User: The target is a bacterial DUF721 domain-containing protein.

Target sequence: MKTLSNLLARYAHIQAPNATLKKAFIKAVEDVIEITLTTQDLDISKKTVRIKAPSVVKNEIRINQQEILKNVSEELKDSNILTAVF

Starting nanobody, numbered sequentially like the target: QVQLVESGGGLVQPGGSLRLSCAASGFTFDVYMMNWYRQVPGQGLEWVTSISYSGNAFYADSVKGRFTVSRDNPKSTVSLQMNSLKPEDTGVYYCMALSRYNIHNEHWGQGTQVTVSS

Folding the sequences together gives this model.
């Protein structure tokens, strides 16, 4: 019983961080600048999001970065989940 | 079939005003983010302002407080009211459309000249 519970917790950590973070980031961008990104548009590594999008979209995200990151932090209840967006 | 046609450019004295218009056709206007860019002589394209499909506006620092972007979805137009114009606002102003759902397909107009000179 402890072994199954430990396995499920380990499995949840493997699947949760990047997928959950991408979903929260996509929602935050849609809410703030009304552009719908896909998961293929994003790369996340070491609390950094890299965006594969036209320059106008990246510029809009950069201008609104504080609000976008605030919404991500509120959604995930973690104030230090992302530290940089490129 | 997609067309963006800018109009309203011209020669104006410093401190003056102009209103640019961009007429759109050939796509479903009300799901597009609309953008204004300008080409300043000797420099690259500069983003000026954007307006989301629902009307939320964003501005470059150099134009905040002087420029106002608006859209009329029933008429498929976006407008740029430019007040307190300066010589550094001189350039060719381009309208650009980007679908909120297909961000990799930009549509550009032909541009309209704005000249601010005494």
């Amino acid at each position: 019983m402890k072994t199954l519970s430990n396995l499920l917790a380990r499995y949840a950590h493997i699947q949760a961080p990047n997928a959950t973070l991408k979903k929260a980031f996509i929602k935050a961008v849609e809410d703030v600048i009304e552009i719908t990104l896909t998961t293929q548009d994003l790369d996340i590594s070491k609390k950094t999001v890299r965006i594969k999008a036209p320059s106008v979209v990246k510029n809009e995200i950069r201008i609104n970065q504080q609000e976008i990151l605030k919404n991500v932090s509120e959604e995930l209840k973690d104030s230090n989940i992302l530290t940089a967006v490129f | 079939q997609v067309q963006l046609v800018e109009s309203g450019g011209g020669l104006v004295q410093p401190g003056g005003s102009l209103r640019l218009s961009c007429a759109a056709s050939g796509f479903t206007f009300d799901v597009y983010m609309m953008n204004w860019y300008r080409q300043v002589p000797g420099q690259g394209l500069e983003w000026v302002t954007s307006i989301s499909y629902s009307g939320n506006a964003f501005y470059a620092d150099s134009v905040k407080g002087r420029f106002t972007v608006s859209r009329d979805n029933p008429k498929s137009t976006v407008s740029l009211q430019m007040n307190s114009l300066k010589p550094e606002d001189t350039g060719v102003y381009y309208c650009m459309a980007l679908s909120r759902y297909n961000i990799h397909n930009e549509h550009w107009g032909q541009g309209t000249q704005v000249t601010v000179s005494s």

Reply: All structures and binding outcomes here come from computed predictions of the interface, not from measurements.

User: What does S52K+F58Y do?

Reply: It is predicted to bind much more tightly. In CDR2, Ser52 hydrogen-bonded to target Glu34; the longer Lys52 reaches the target's Ile33 backbone and forms a salt bridge with its Glu60. Binder Tyr58 adds a hydrogen bond to that same glutamate, which phenylalanine could only lie against. Both plausibly suit this acidic patch, and the variant becomes the template.

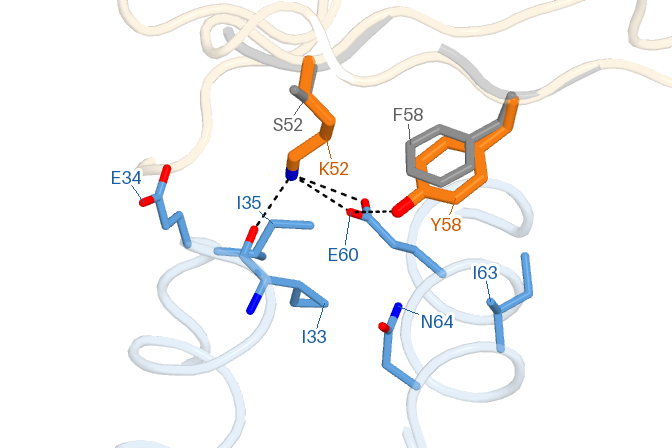
S52K+F58Y near target Ile33, Glu34 and Glu60, with the old binder overlaid on the new pose, old side chains gray, new ones orange and target residues blue. Throughout, dashed lines are the polar contacts of just the one model drawn; the text follows the consensus of the predictions, so the two can differ.

User: And R100F+H104Y, in CDR3?

Reply: A large predicted loss. The mutations remove Arg100's salt bridge to target Glu30 and His104's hydrogen bond to target Asp41. The model cannot place this variant reliably, so what the new rings do is unknown.

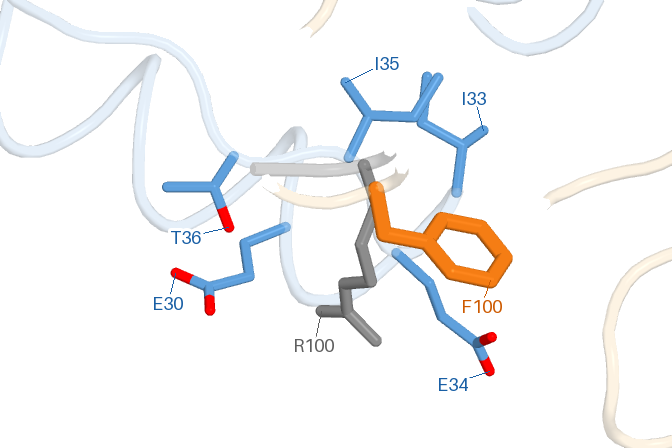
R100F near target Glu30, Glu34 and Thr36.

User: How about Y58R+L98M?

Reply: The modelled interface deteriorates sharply. Met98 sits closer against target Ile35 and Val57 than leucine did, but Arg58 trades tyrosine's contacts with target Glu60 and Ile63 for a hydrogen bond to Asn64. Binder Lys52 also loses its backbone bond, so disruption around CDR2 may outweigh the added packing.

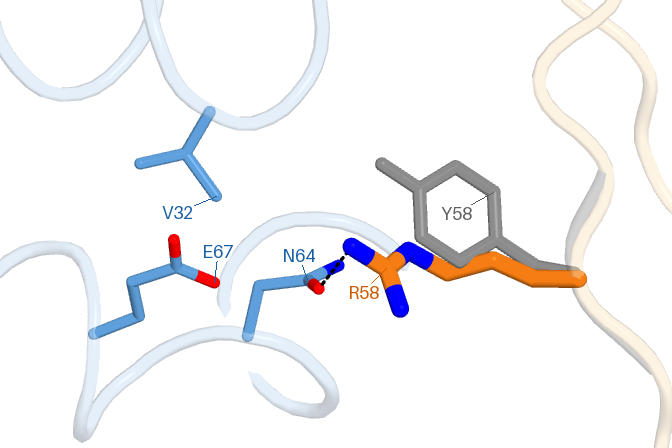
Y58R near target Val32, Asn64 and Glu67, with the old binder overlaid on the new pose.

User: What comes of K52H+R100D?

Reply: It is far less likely to bind, by the model, and has no dependable pose. The side chains that paired with target Glu60 and Glu30 are gone, and aspartate may be repelled by this acidic surface.

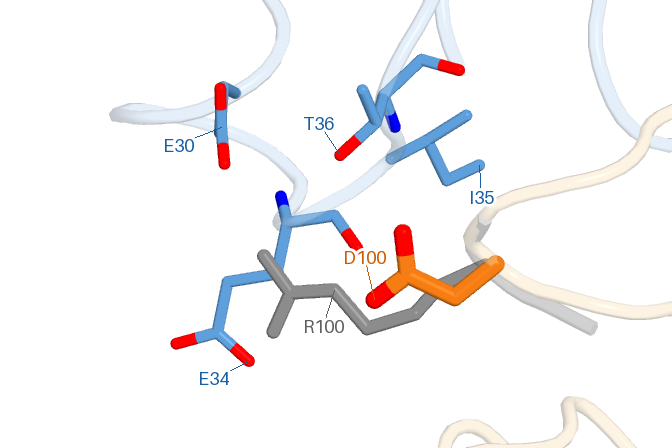
R100D near target Glu30 and Glu34, with the variant overlaid on the template's pose.

User: What about M33N+Y58F+Y101R+H104Y?

Reply: This one is predicted to bind better and becomes the template. In CDR1, Asn33 hydrogen-bonds to the target's Glu34 backbone, where methionine only grazed the surface. Tyr104 gives up histidine's bond to target Asp41 but reaches the target's Lys52 backbone and rests on its Pro54. Phe58 loses the bond to target Glu60, and Arg101, like the tyrosine before it, just brushes target Thr36. The new backbone bonds may explain the gain, though no mutation is isolated.

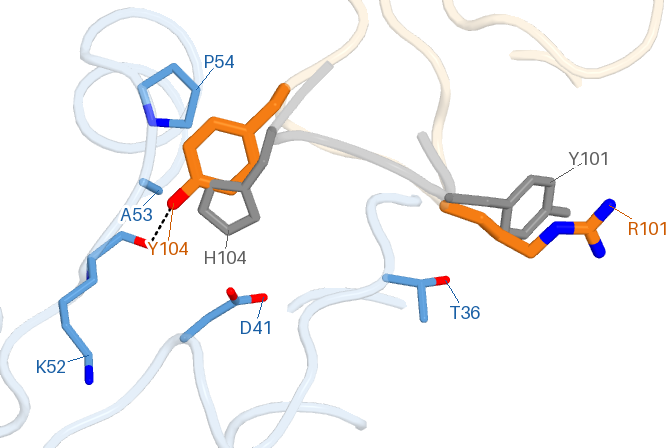
H104Y and Y101R near target Thr36, Asp41, Lys52 and Pro54.

User: How does K52R+S54G+F58L+R101M fare?

Reply: It is predicted to bind much more weakly. Arg52 shifts its backbone bond from target Ile33 to Val32 and lacks the Glu60 salt bridge. Gly54 drops serine's bond to target Glu34, and binder Asn56 lets go of it too. Leu58 hardly reaches the target, and Met101's packing against target Thr36 apparently cannot compensate.

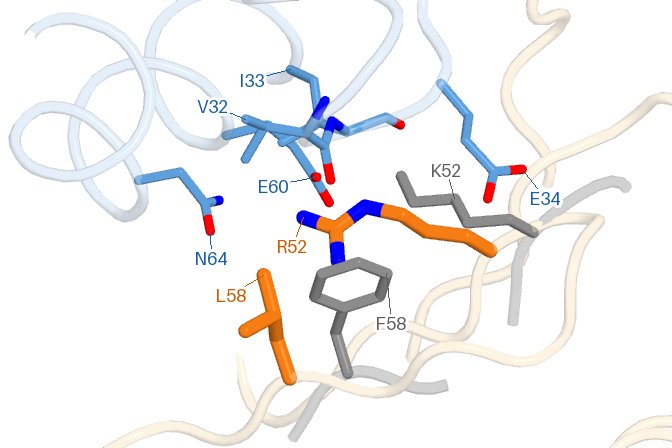
K52R and F58L near target Val32, Ile33, Glu60 and Asn64.

User: And K52Q+L98F+R100F+R101L?

Reply: Binding is predicted to be far worse, with no trustworthy placement. The variant sheds positive charge facing an acidic target and puts a bulky ring where Leu98 fitted against target Ile35 and Val57; either could matter.

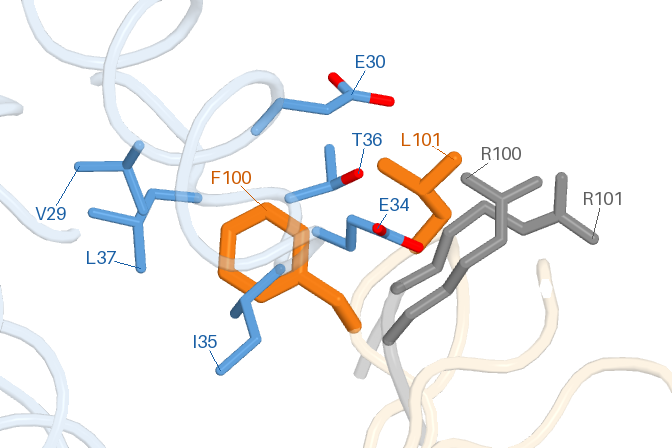
R100F and R101L near target Glu30, Ile35 and Thr36, with the variant overlaid on the template's pose.

User: What happens with L98N+R101G?

Reply: The predicted loss is large, and the pose is uncertain. Polar asparagine probably suits target Ile35 and Val57 poorly. Arg101 had little contact, but glycine there may loosen CDR3.

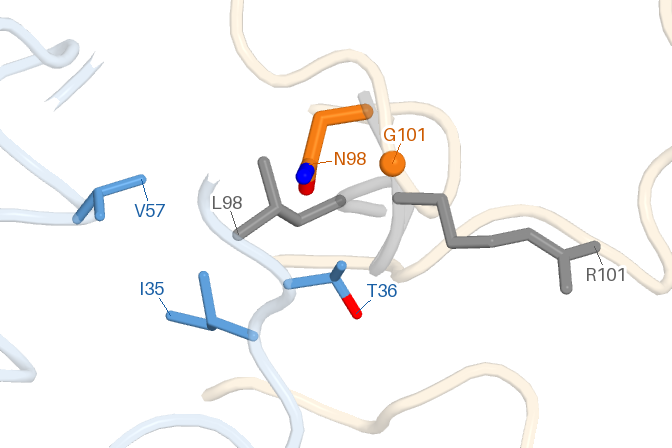
L98N and R101G near target Ile35, Thr36 and Val57.

User: What of S54G+F58I+R101Q+Y104P?

Reply: By the model, it is much less likely to bind, and no clear pose emerges. Positions 58 and 101 were marginal, but the variant removes Ser54's hydroxyl, which bonded to target Glu34, and Tyr104's ring, which covered target Pro54. Proline may also distort CDR3.

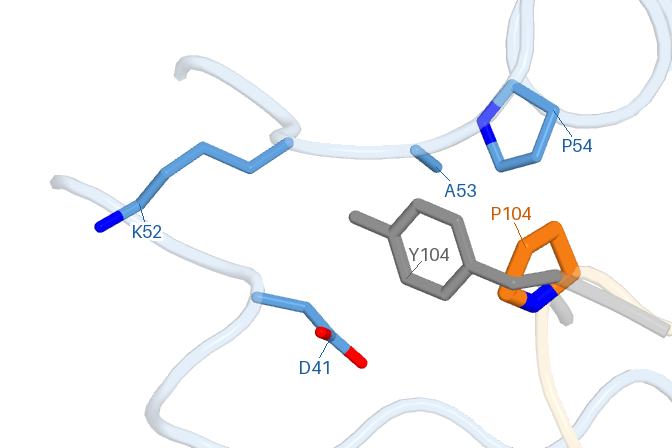
Y104P near target Lys52, Ala53 and Pro54.

User: How about K52R+R100K+R101L+Y104D?

Reply: The modelled interface deteriorates badly, leaving no reliable contacts to read. The binder's salt-bridging positions, 52 and 100, stay positive, but Asp104 replaces an aromatic ring with negative charge near target Asp41, a possible repulsion.

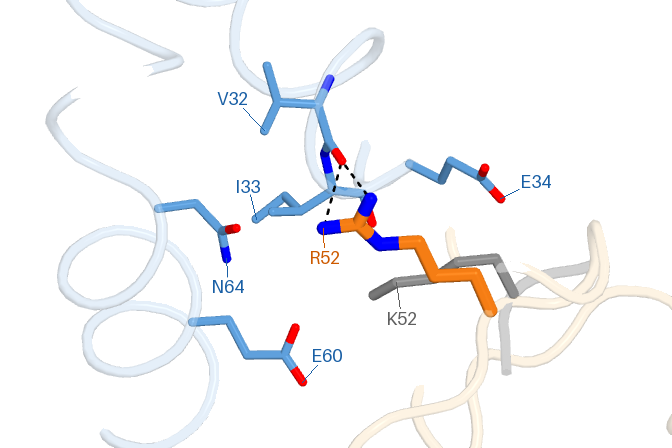
K52R near target Ile33, Glu34 and Glu60.

User: And N33F+Y53N?

Reply: It is predicted to bind far more weakly. Phe33 leans on target Ile35 instead of bonding to the Glu34 backbone, and Asn53 loses tyrosine's packing against that glutamate. Binder Lys52 also loses its hold on target Ile33. New hydrogen bonds from binder Tyr37 and Ser50 do not seem to repay the weakened grip on this loop.

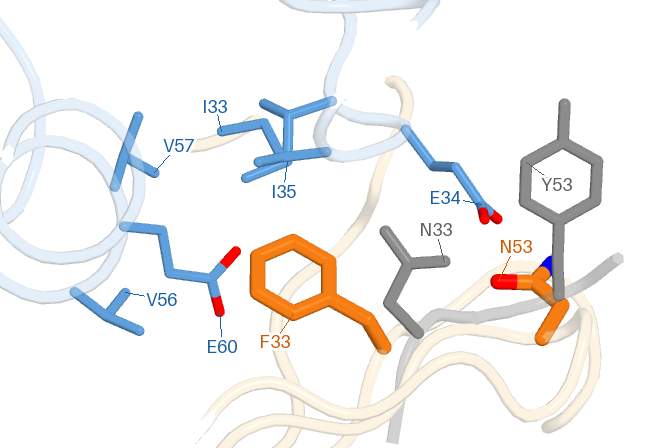
N33F and Y53N near target Ile33, Glu34 and Ile35.

User: What does N33L+K52R+Y104H+N105A do?

Reply: It brings a large predicted loss. Arg52 keeps lysine's contacts this time, but Leu33 cannot make asparagine's bond to the target's Glu34 backbone. His104 returns to target Asp41, abandoning the target's Lys52 and Pro54. Position 105 has no steady contact either way, so the changes at 33 and 104 are plausible causes.

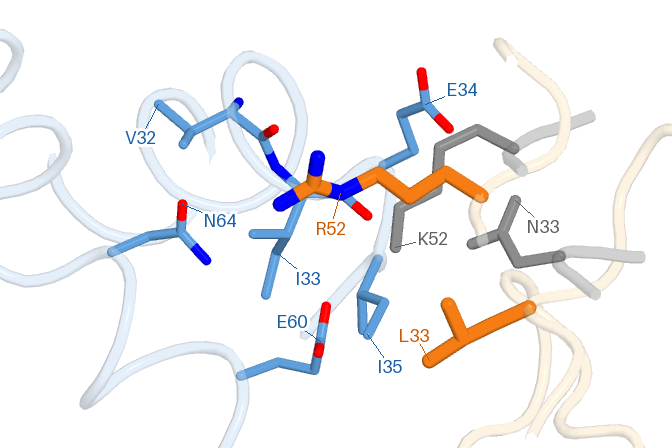
K52R and N33L near target Val32, Ile33, Glu34 and Glu60.

User: What about K52F+S54Y+F58V+E106L?

Reply: The model finds binding far less likely and settles on no pose. Binder positions 58 and 106 had only light contact. Phe52 cannot pair with target Glu60, and Tyr54 may crowd target Glu34 where serine fitted.

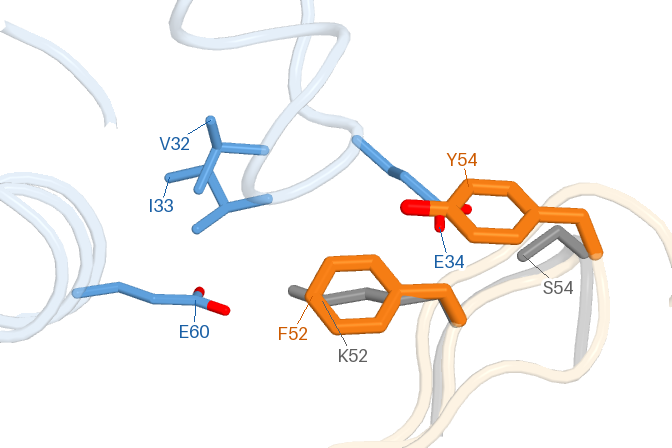
K52F and S54Y near target Ile33, Glu34 and Glu60, with the variant overlaid on the template's pose.

User: And F58L+R100I+I103R+E106Q?

Reply: It is predicted to bind much worse. Arg103 gains a salt bridge to target Asp41 but gives up isoleucine's seat among target Leu37, Ala53, Pro54 and Val57. Ile100 loses both the salt bridge to target Glu30 and the backbone pairing with Thr36. Leu58 meets target Ile33, and Gln106 changes little. A new charge pair seems a poor trade for that hydrophobic seat and backbone pairing.

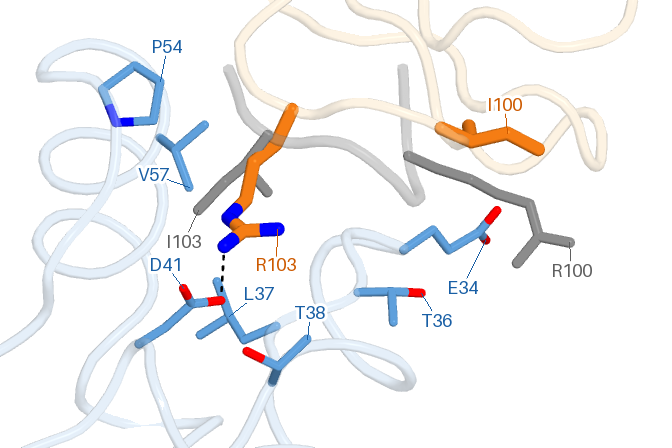
I103R and R100I near target Thr36, Leu37, Asp41 and Val57.

User: How does Y53M+N56D+R101M+Y104L fare?

Reply: The predicted loss is severe, with the pose unresolved. Asp56 puts negative charge where asparagine bonded to target Glu34, and the tyrosines that lay against target Glu34 and Pro54 are gone. Any of these could contribute.

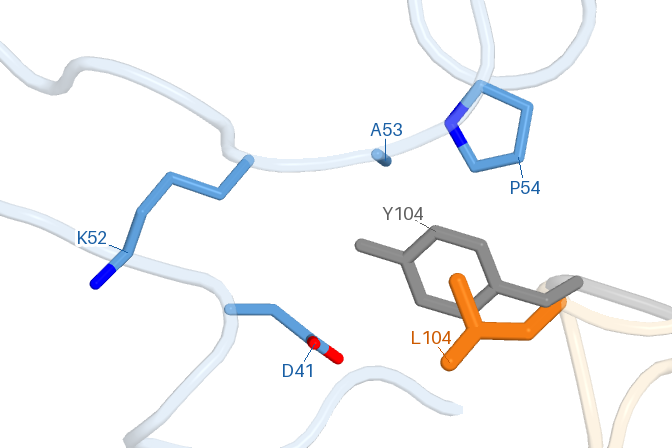
Y104L near target Lys52, Ala53 and Pro54.

User: What about N33L+F58M+Y104L+E106I?

Reply: The modelled interface deteriorates greatly. All the new side chains find packing: Leu33 on target Ile35 and Glu60, Met58 on Ile63, Leu104 on Pro54, and Ile106 on Pro54 and Val56. Yet the bonds to the target backbone from binder positions 33, 52 and 104 vanish, as do polar links from binder Asn56 and Arg100. Packing apparently cannot replace that network.

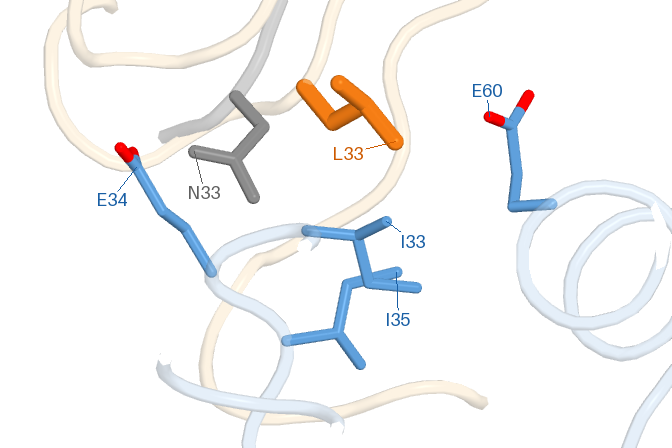
N33L near target Glu34, Ile35 and Glu60.

User: And R100F+E106I?

Reply: It is predicted to bind more tightly, making it the template. Phe100 loses the salt bridge to target Glu30 but keeps the backbone pairing with Thr36. Ile106 settles against target Pro54, which glutamate only skimmed, perhaps a better match for that nonpolar spot. Each mutation appeared earlier in a losing variant, so context evidently matters, and neither earns the credit alone.

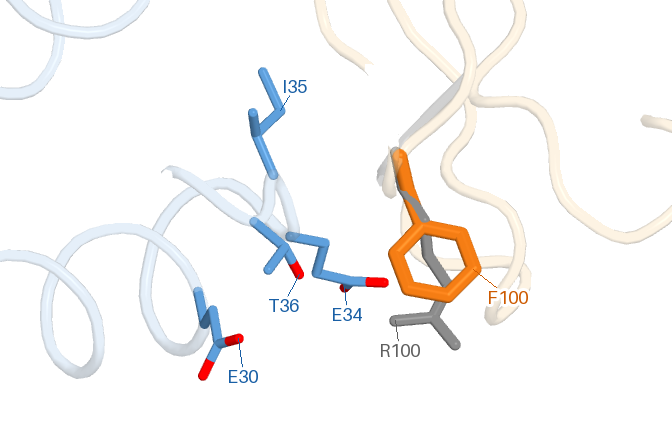
R100F near target Glu30, Glu34 and Thr36.

User: What comes of S54P+F58Y?

Reply: A predicted loss. Binder Pro54 has no steady contact, whereas serine hydrogen-bonded to target Glu34. Tyr58 now bonds to that glutamate, but seemingly does not offset the missing serine or proline's constraint on CDR2.

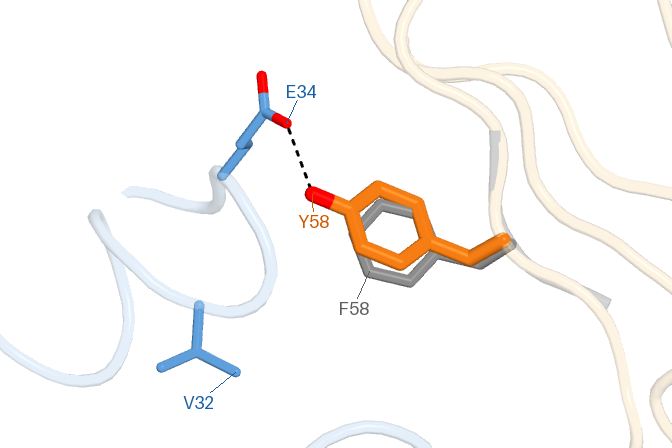
F58Y near target Val32 and Glu34.

User: And K52S+F100R?

Reply: It is predicted to bind far worse. Arg100 regains the salt bridge to target Glu30 and adds a bond to Thr36. Ser52 bonds to target Glu34 but reaches neither the Ile33 backbone nor Glu60. Since earlier templates tolerated Arg100, losing lysine is the likelier cause.

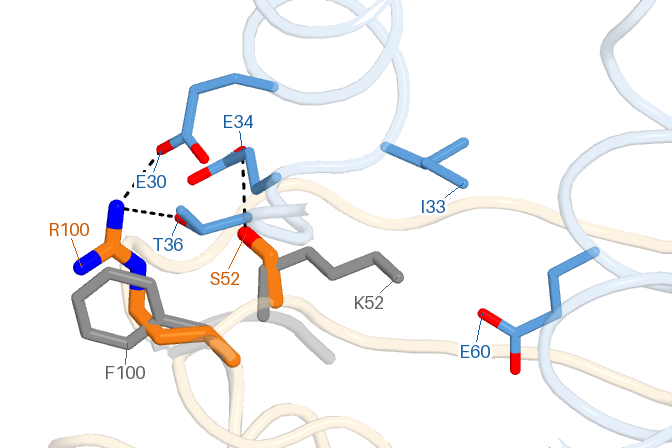
F100R and K52S near target Glu30, Ile33, Thr36 and Glu60.

User: Which design comes out best, and what does this target want?

Reply: The best carries M33N+S52K+R100F+Y101R+H104Y+E106I and is predicted to bind far more tightly than the starting nanobody, with a confidently modelled interface.

Final sequence: QVQLVESGGGLVQPGGSLRLSCAASGFTFDVYNMNWYRQVPGQGLEWVTSIKYSGNAFYADSVKGRFTVSRDNPKSTVSLQMNSLKPEDTGVYYCMALSFRNIYNIHWGQGTQVTVSS

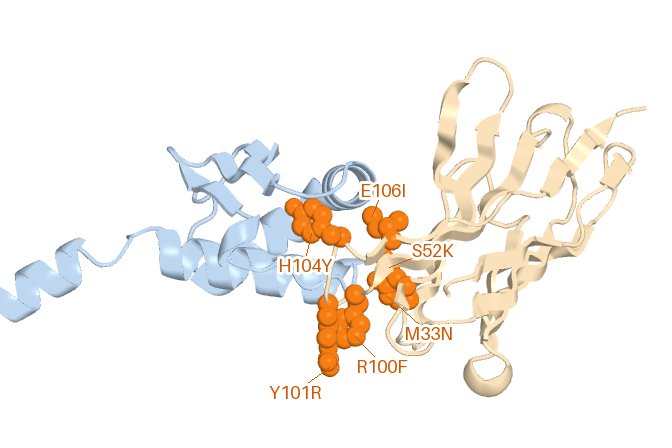
The final complex, with the target pale blue, the binder pale orange and side chains that differ from the start as orange spheres.

The predictions favor a polar grip around target Ile33 and Glu34. Binder Lys52 spans the target's Ile33 backbone and Glu60, and every variant replacing it loses, though always alongside other mutations. Binder Asn33 bonds to the target's Glu34 backbone, while the small polar Ser54 and Asn56 and the Tyr53 ring also engage that residue.

Beside this, they favor hydrophobic side chains: binder Leu98 against target Ile35 and Val57, Ile103 among target Leu37, Ala53, Pro54 and Val57, Ile106 on target Pro54, and Tyr37 and Met96 on target Val56. Binder Tyr104 combines packing with a bond to the target's Lys52 backbone. At binder position 100, backbone pairing with target Thr36 appears to matter more than charge.

They disfavor variants that bring aspartate near the target's acidic residues, put glycine or proline at binder contact positions, bring charge into the Ile103 seat, or exchange bonds to the target backbone for packing alone.